Interviewer: The target is bacterial glutaredoxin 3: MPMIEIFSGPNCGYCARAKTLLSERNLAYSDLDISHDENRRELLKRLPRSKTIPQIFIDGEHIGGCEDLEILDQKGELKRLMDPGAQV

The starting antibody Fv is: VH: EVQLVESGGVVVQPGGSLRLSCAASGFTLYEYLTSWVRQAPGKGLEWVSLIVQYSDKTYYADSVKGRFTISRDNSKNSLYLQMSSLRAEDTALYYCASELQDDLGNPDSLMDVWGKGTTVTVSS VL: DIQMTQSPSSLSASVGDRVTITCQASQVINDDLNWYQQKPGKAPKLLIYDATRLQTGVPSRFSGSGSGTDFTFTISSLQPEDIATYYCQQTYTLRDTFGPGTKVDIK

Co-folded model of the target and the binder:
């Protein structure tokens, strides 16, 4: 099972869009709300110059924001994460 | 109100060692990405090193890697550059600089803070 | 590392002239580019960040454009106080790189 982390915040339409996409694909994720200081610090530690949310990581690898996730989905890569054969 | 002050620049012989200091006031260094940038006489800006906020991750220009070490002392709100195996081409004015971003999720604000620099001269 | 070039290396123009400086990256850096002004004897001052965003307090005659590898810095109407050297800086990687600088003088 992939480990998916999304750094998000309140009143963020792109964050809501990204979470909806993950949920529609039955992909569990950790919602790291940056209004909590520990999550904000972790984002800045990983991405020192980040100025936007959401920021999405899959198995520790930075994917990007909402649009980057949507591109990955259009290529079938999110569906592949749910395929048990992909773990071979 | 926010300020960075470099110190420790002197004349030093080739092969020598020197530690530069950069003291911050009006903000907490640990919370922001902070860099050393140098400028040789009559030359352009050259990035030297940086230290990542909330961590001990560091990055170095190839020209100084293995000879210089950046560090931060949070109890003194200070940044350091330990220089060794100094060469004539290390002669420069050394600045420290911080990137103070105001708000994640708000792209409208970034503030840079630079010190006045401290001069290192590597000469026989 | 990402190499940055600037053109021209120097220029002279009259007060009121439009001044254009270009900066090119050796690889795609999206919009992760800053422009700095440095006056003699002073520390650099950030004017433009993320290729196009004007820093607070910077006059509107300064602007930036471009993305990817090719970037332009413009002073729409040169003023006497704009005599300085201008540097681009890529911030796409944490191994920052400055351009070599462009010296701007008044005729």
């Amino acid at each position: 099972m992939p480990m998916i982390e999304i750094f998000s915040g309140p009143n963020c339409g792109y964050c809501a869009r990204a979470k909806t996409l993950l949920s529609e694909r039955n992909l569990a994720y950790s919602d790291l709300d940056i209004s909590h200081d520990e999550n904000r610090r972790e984002l800045l530690k990983r991405l020192p110059r980040s100025k936007t949310i959401p920021q999405i990581f899959i198995d520790g690898e930075h994917i990007g924001g909402c649009e980057d996730l949507e591109i990955l989905d259009q290529k079938g890569e999110l569906k592949r994460l749910m395929d048990p054969g992909a773990q071979v | 109100e926010v300020q960075l002050v470099e110190s420790g620049g002197v004349v030093v012989q080739p092969g020598g060692s020197l530690r530069l200091s950069c003291a911050a006031s009006g903000f907490t260094l640990y919370e922001y990405l902070t860099s050393w940038v140098r400028q040789a006489p009559g030359k352009g800006l050259e990035w030297v090193s940086l230290i990542v906020q909330y961590s001990d991750k560091t990055y170095y220009a190839d020209s100084v890697k293995g000879r210089f070490t950046i560090s931060r002392d949070n109890s003194k709100n200070s940044l350091y550059l330990q220089m060794s195996s100094l060469r004539a081409e290390d002669t420069a004015l050394y600045y420290c600089a911080s990137e103070l971003q105001d708000d994640l999720g708000n792209p409208d604000s970034l503030m840079d803070v630079w010190g006045k620099g401290t001069t290192v001269t590597v000469s026989s | 590392d990402i190499q940055m070039t600037q053109s021209p290396s120097s220029l002279s123009a009259s007060v009121g002239d439009r001044v254009t400086i270009t900066c090119q990256a050796s690889q795609v850096i999206n919009d992760d580019l800053n422009w700095y002004q440095q006056k003699p004897g002073k520390a650099p001052k950030l004017l433009i960040y993320d290729a196009t965003r004007l820093q607070t307090g910077v006059p509107s005659r300064f602007s930036g454009s471009g993305s990817g590898t090719d970037f332009t810095f413009t002073i729409s109407s040169l003023q006497p106080e704009d005599i300085a050297t201008y540097y681009c800086q890529q911030t796409y990687t944490l191994r920052d790189t400055f351009g070599p600088g462009t010296k701007v003088d008044i005729k």

Designer: All structures and binding outcomes here are computed predictions, not measurements.

Interviewer: Numbering each chain sequentially, what do heavy Y54→F and heavy L104→H do?

Designer: Y54, in CDR-H2, hydrogen-bonds to target R40 and rests against R41 and L44. L104, in CDR-H3, touches target I34, L43, L44, S50 and K51. Predicted binding is essentially unchanged, so the parent sequence stays. F54 loses the hydrogen bond, H104 shifts to target K51, T52 and I53, and heavy E31 gains a salt bridge to R41. Gains may offset losses.

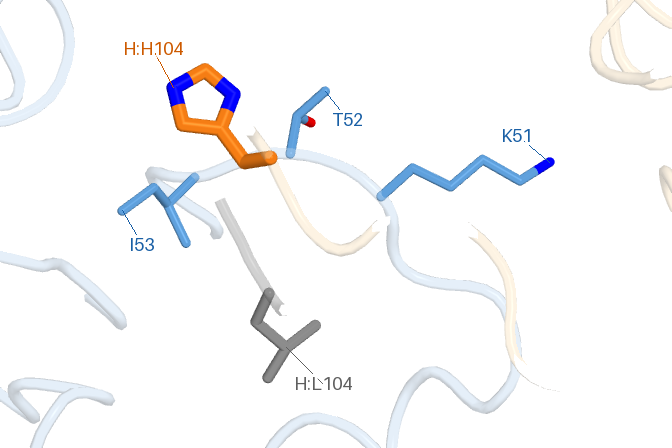
Heavy L104→H near target K51, T52 and I53, with the old binder overlaid on the new pose (old side chain gray, new orange, target blue). These views use one predicted model apiece and draw its polar contacts as dashes; the discussion ignores those that don't recur across predictions.

Interviewer: What about heavy V52→L with heavy Y54→P?

Designer: V52 lies against target K45 and P48, near Y54's patch. Computed binding goes down sharply, and the pair is dropped. No reliable pose emerges. Proline removes the aromatic ring and may distort CDR-H2, though leucine could also crowd it.

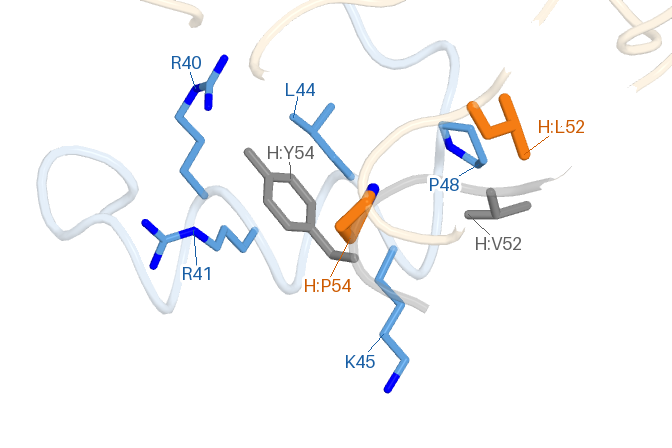
Heavy Y54→P and V52→L with target R40, R41, L44, K45 and P48.

Interviewer: And heavy L110→F with light T91→V?

Designer: L110, in CDR-H3, has no lasting target contact, while T91, in CDR-L3, touches target R49. The pair is expected to enhance affinity and becomes the parent sequence. F110 reaches target K51, and V91 stays against R49. Both plausibly offer nonpolar surface to the hydrocarbon stems of these basic residues, but their contributions cannot be separated.

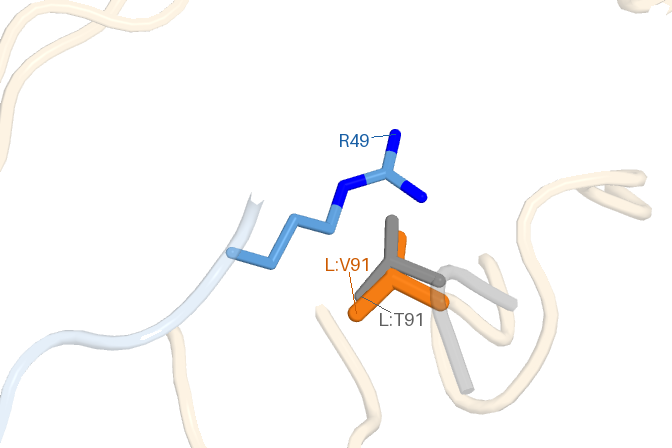
Light T91→V beside target R49.

Interviewer: How do light T93→K and L94→K compare with that parent?

Designer: T93's backbone hydrogen-bonds to target R49, and L94 touches target P48. The score puts the variant about level, so it is not kept. Both contacts survive, K94 adds a hydrogen bond to target R46's backbone, and heavy V52 touches K45. Positive charge near a basic patch may cancel those gains.

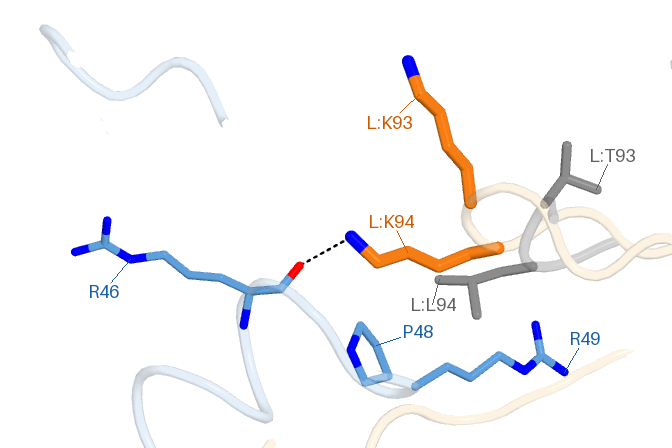
Light L94→K and T93→K with target R46, P48 and R49.

Interviewer: What happens with heavy Y30→W and heavy F110→I?

Designer: Y30, in CDR-H1, only grazes target R41, and F110 leans on target K51. Predicted binding is weaker, so both residues stay. W30 finds no stable contact. I110 still touches K51, but heavy G105 loses its backbone hydrogen bond to that residue. The branched side chain may seat CDR-H3 differently, although W30 could share responsibility.

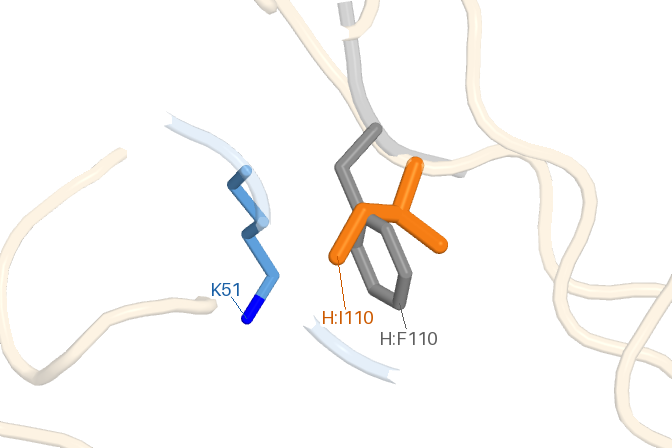
Heavy F110→I beside target K51.

Interviewer: Take heavy Y54→I with light D96→L.

Designer: In this parent, Y54 bonds to target R40 and covers R41, L44 and K45. D96 forms a salt bridge with target R49. The variant is far inferior by the score and is discarded. I54 keeps the packing without the hydrogen bond, L96 makes no lasting contact, and heavy Q53 lets go of target L44 and P48. Heavy E31 gains a salt bridge to R40, apparently too little to compensate for loosening both loops.

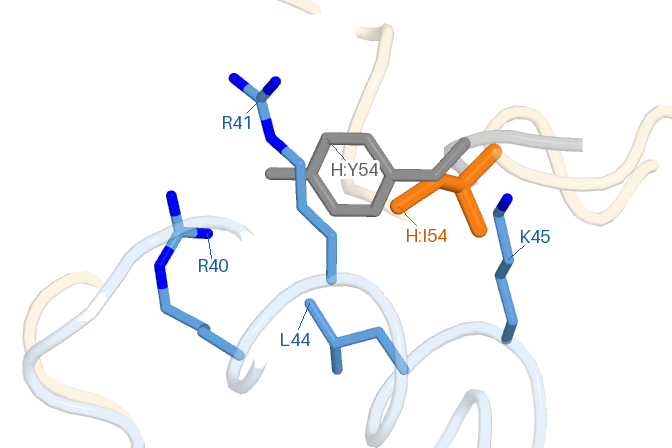
Heavy Y54→I with target R40, R41, L44 and K45.

Interviewer: What of heavy Y30→Q and heavy P107→I?

Designer: Y30 brushes target R41, and P107, in CDR-H3, rests on target T52. These edits are expected to reduce affinity and are set aside. Q30 has no steady partner, and I107 meets K51 instead of T52. Heavy V52 picks up K45, but the G105 backbone bond disappears, suggesting a shift in CDR-H3.

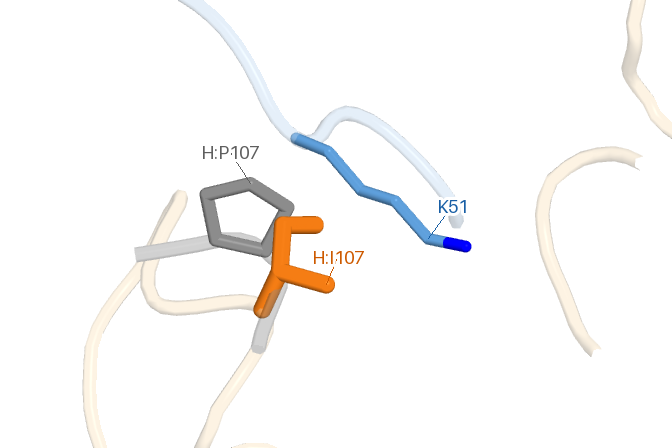
Heavy P107→I near target K51, with the old binder overlaid on the new pose.

Interviewer: Suppose we take heavy L50→Y and heavy L104→F.

Designer: L50 skims target R49, while L104 sits against target I34, L43, L44 and K51. Computed binding hardly moves, and the parent stands. Y50 remains marginal. F104 additionally reaches S50, T52 and I53, and heavy V52 meets K45, but light T93 loses its bond to R49. Position 104 seems to have room for a ring, with no evident net benefit in this pairing.

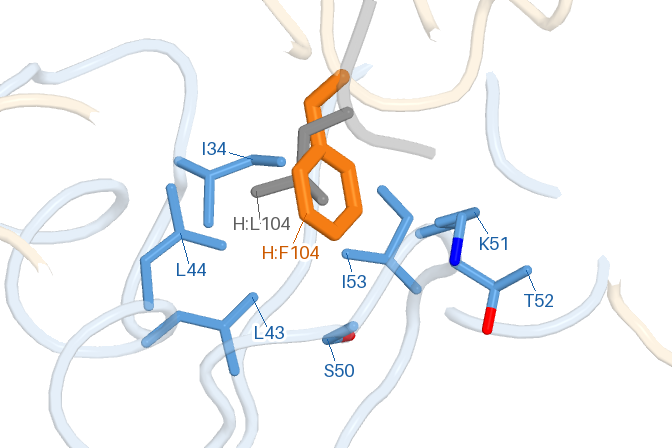
Heavy L104→F among target I34, L43, L44, S50, K51, T52 and I53.

Interviewer: How about heavy G105→K with heavy P107→Q?

Designer: G105 makes the backbone-to-backbone bond with target K51, and P107 touches target T52. Predicted binding is about the same, so neither edit is adopted. Neither new residue holds a contact, and heavy F110 leaves K51, while heavy V52 gains K45. The contacts don't explain this tolerance, which cautions against calling G105 or P107 essential.

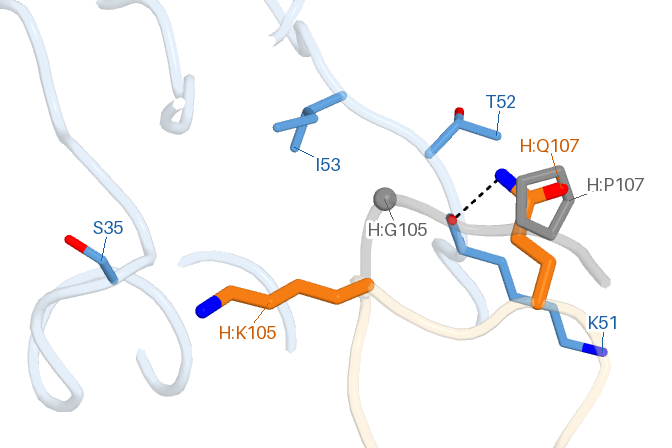
Heavy G105→K and P107→Q with target S35, K51, T52 and I53.

Interviewer: And heavy Y54→D alongside heavy P107→L?

Designer: Y54 spans the target helix from R40 to K45, and P107 meets target T52. Predicted binding is much weaker, and the parent is retained. The complex has no dependable pose. Aspartate might seem suited to nearby arginines, but it is probably too short and polar to replace the ring. L107 may contribute too.

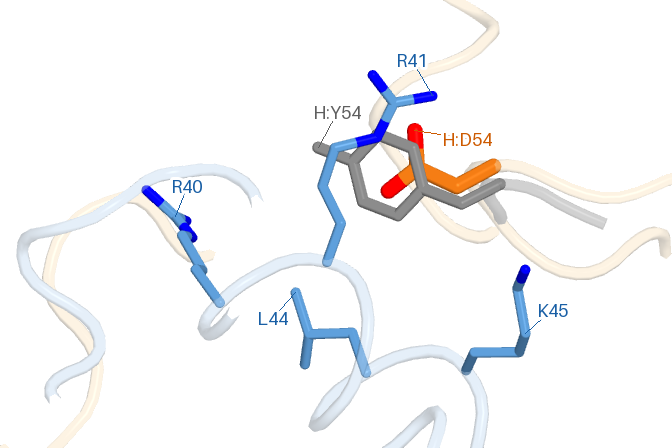
Heavy Y54→D with target R40, R41, L44 and K45.

Interviewer: What comes of heavy L50→G and light T93→Y?

Designer: L50 has only a glancing contact with target R49, which T93 binds through its backbone. Computed binding goes down, so the pair is left behind. G50 loses contact and Y93 merely grazes R49, although heavy V52 gains K45. Tyrosine may displace the backbone, or glycine may leave a cavity beneath the loops.

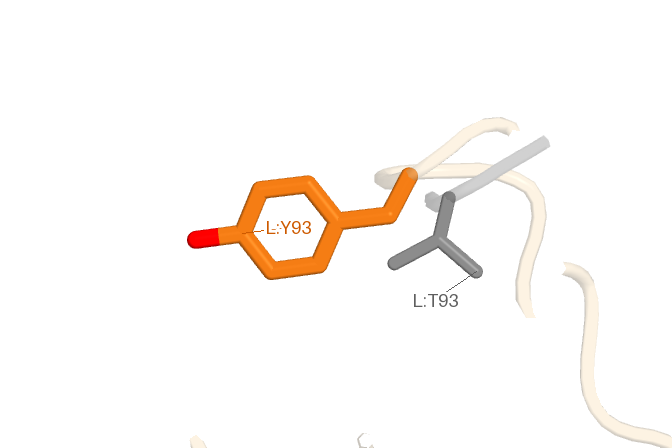
Close-up of light T93→Y, with no target residue near enough to draw.

Interviewer: Consider heavy Y54→E with heavy Q101→E.

Designer: Y54 engages target R40, R41, L44 and K45, while Q101, in CDR-H3, lies against target K51. This is expected to reduce affinity greatly and is not carried forward. E54 forms a salt bridge with R41 but gives up the other partners, and E101 loses K51. Complementary charge appears to be a poor substitute for close packing here.

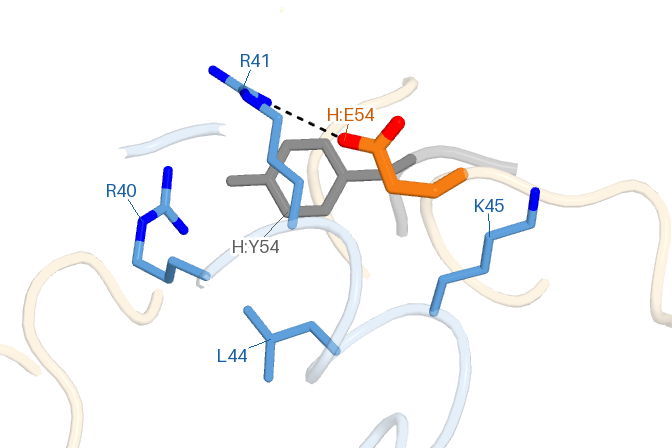
Heavy Y54→E with target R40, R41, L44 and K45.

Interviewer: Where do heavy P107→N and light L94→M lead?

Designer: P107 touches target T52, and L94 touches target P48. The result is inferior by the score, leaving the parent in place. M94 keeps P48, while N107 has no persistent contact. Losing T52 may matter, but glutamine lost it too without an overall penalty, so the cause is uncertain.

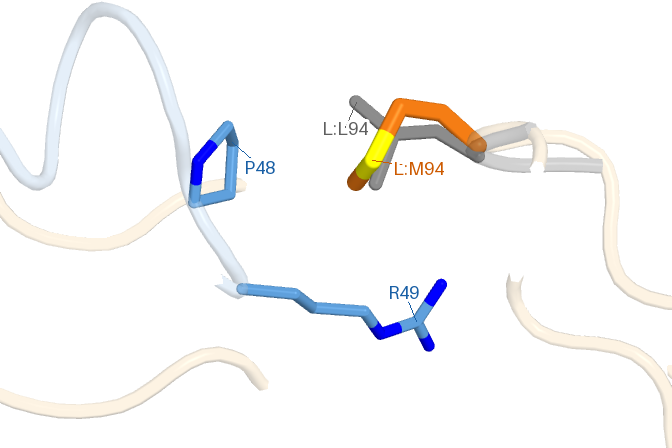
Light L94→M with target P48 and R49.

Interviewer: What about light D50→R and light T93→V?

Designer: D50, in CDR-L2, touches target K51 and forms a salt bridge with it. T93 supplies its backbone bond to target R49. Predicted binding is weaker, and neither edit stays. R50 still touches K51, but like charges replace the bridge, and V93 barely reaches R49. Either loss could account for the decline.

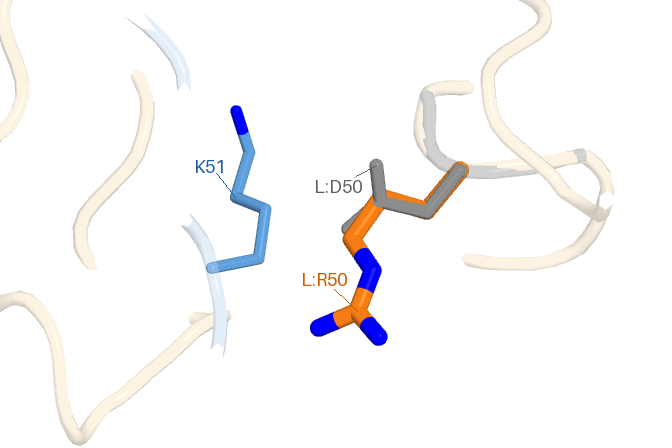
Light D50→R near target K51, with the old binder overlaid on the new pose.

Interviewer: And heavy D102→P with heavy D112→Q?

Designer: Both aspartates lie in CDR-H3 without a steady target contact. Computed binding goes up, making this the parent sequence. Neither replacement holds a contact either, but heavy Q101 gains a hydrogen bond to target S50's backbone. Heavy Q53 loses its packing against P48, and heavy L104 leaves L43. The benefit seems indirect, perhaps from proline stiffening the loop or from removing charge.

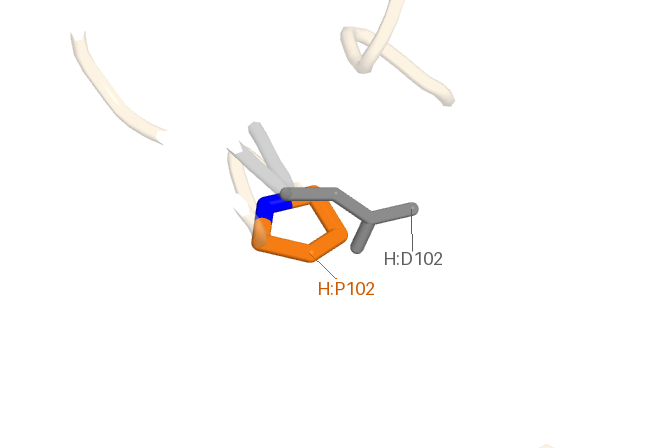
Close-up of heavy D102→P, with no target residue near enough to draw.

Interviewer: Which design is best overall?

Designer: That one, carrying heavy D102→P, L110→F and D112→Q, plus light T91→V. Its predicted binding is far stronger than the starting design's, with moderate confidence in the modelled interface.

Its sequence is: VH: EVQLVESGGVVVQPGGSLRLSCAASGFTLYEYLTSWVRQAPGKGLEWVSLIVQYSDKTYYADSVKGRFTISRDNSKNSLYLQMSSLRAEDTALYYCASELQPDLGNPDSFMQVWGKGTTVTVSS VL: DIQMTQSPSSLSASVGDRVTITCQASQVINDDLNWYQQKPGKAPKLLIYDATRLQTGVPSRFSGSGSGTDFTFTISSLQPEDIATYYCQQVYTLRDTFGPGTKVDIK

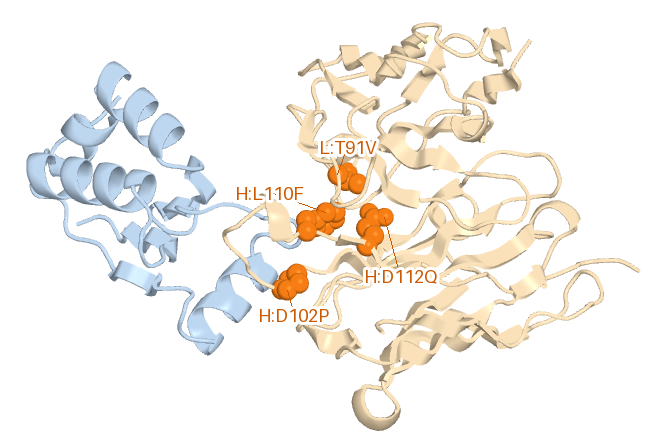
The final complex, with the target pale blue, the binder pale orange and side chains that differ from the start as orange spheres.

Interviewer: What does this target want from a binder?

Designer: The predictions favor acidic partners for its basic loop: heavy E99 and light D96 for target R49, and light D50 for target K51. They also favor nonpolar surface beside those residues, from heavy L33 and light V91 at R49 and heavy F110 at K51. Heavy V52 and light L94 cover target P48, while heavy Q53, Q101 and G105 hydrogen-bond to the loop's backbone.

Against the target helix, they favor an aromatic ring at heavy 54 and a sizeable side chain at heavy 104, where leucine, phenylalanine and histidine all appear acceptable. Changes to CDR-H3 away from the contacts may help too.

Since every edit came paired, the cautions are inferences. Avoid nonaromatic residues at heavy 54, even acidic ones, and avoid removing the aspartates at light 50 and 96. Be wary of replacing heavy P107, or of putting tyrosine or valine at light 93.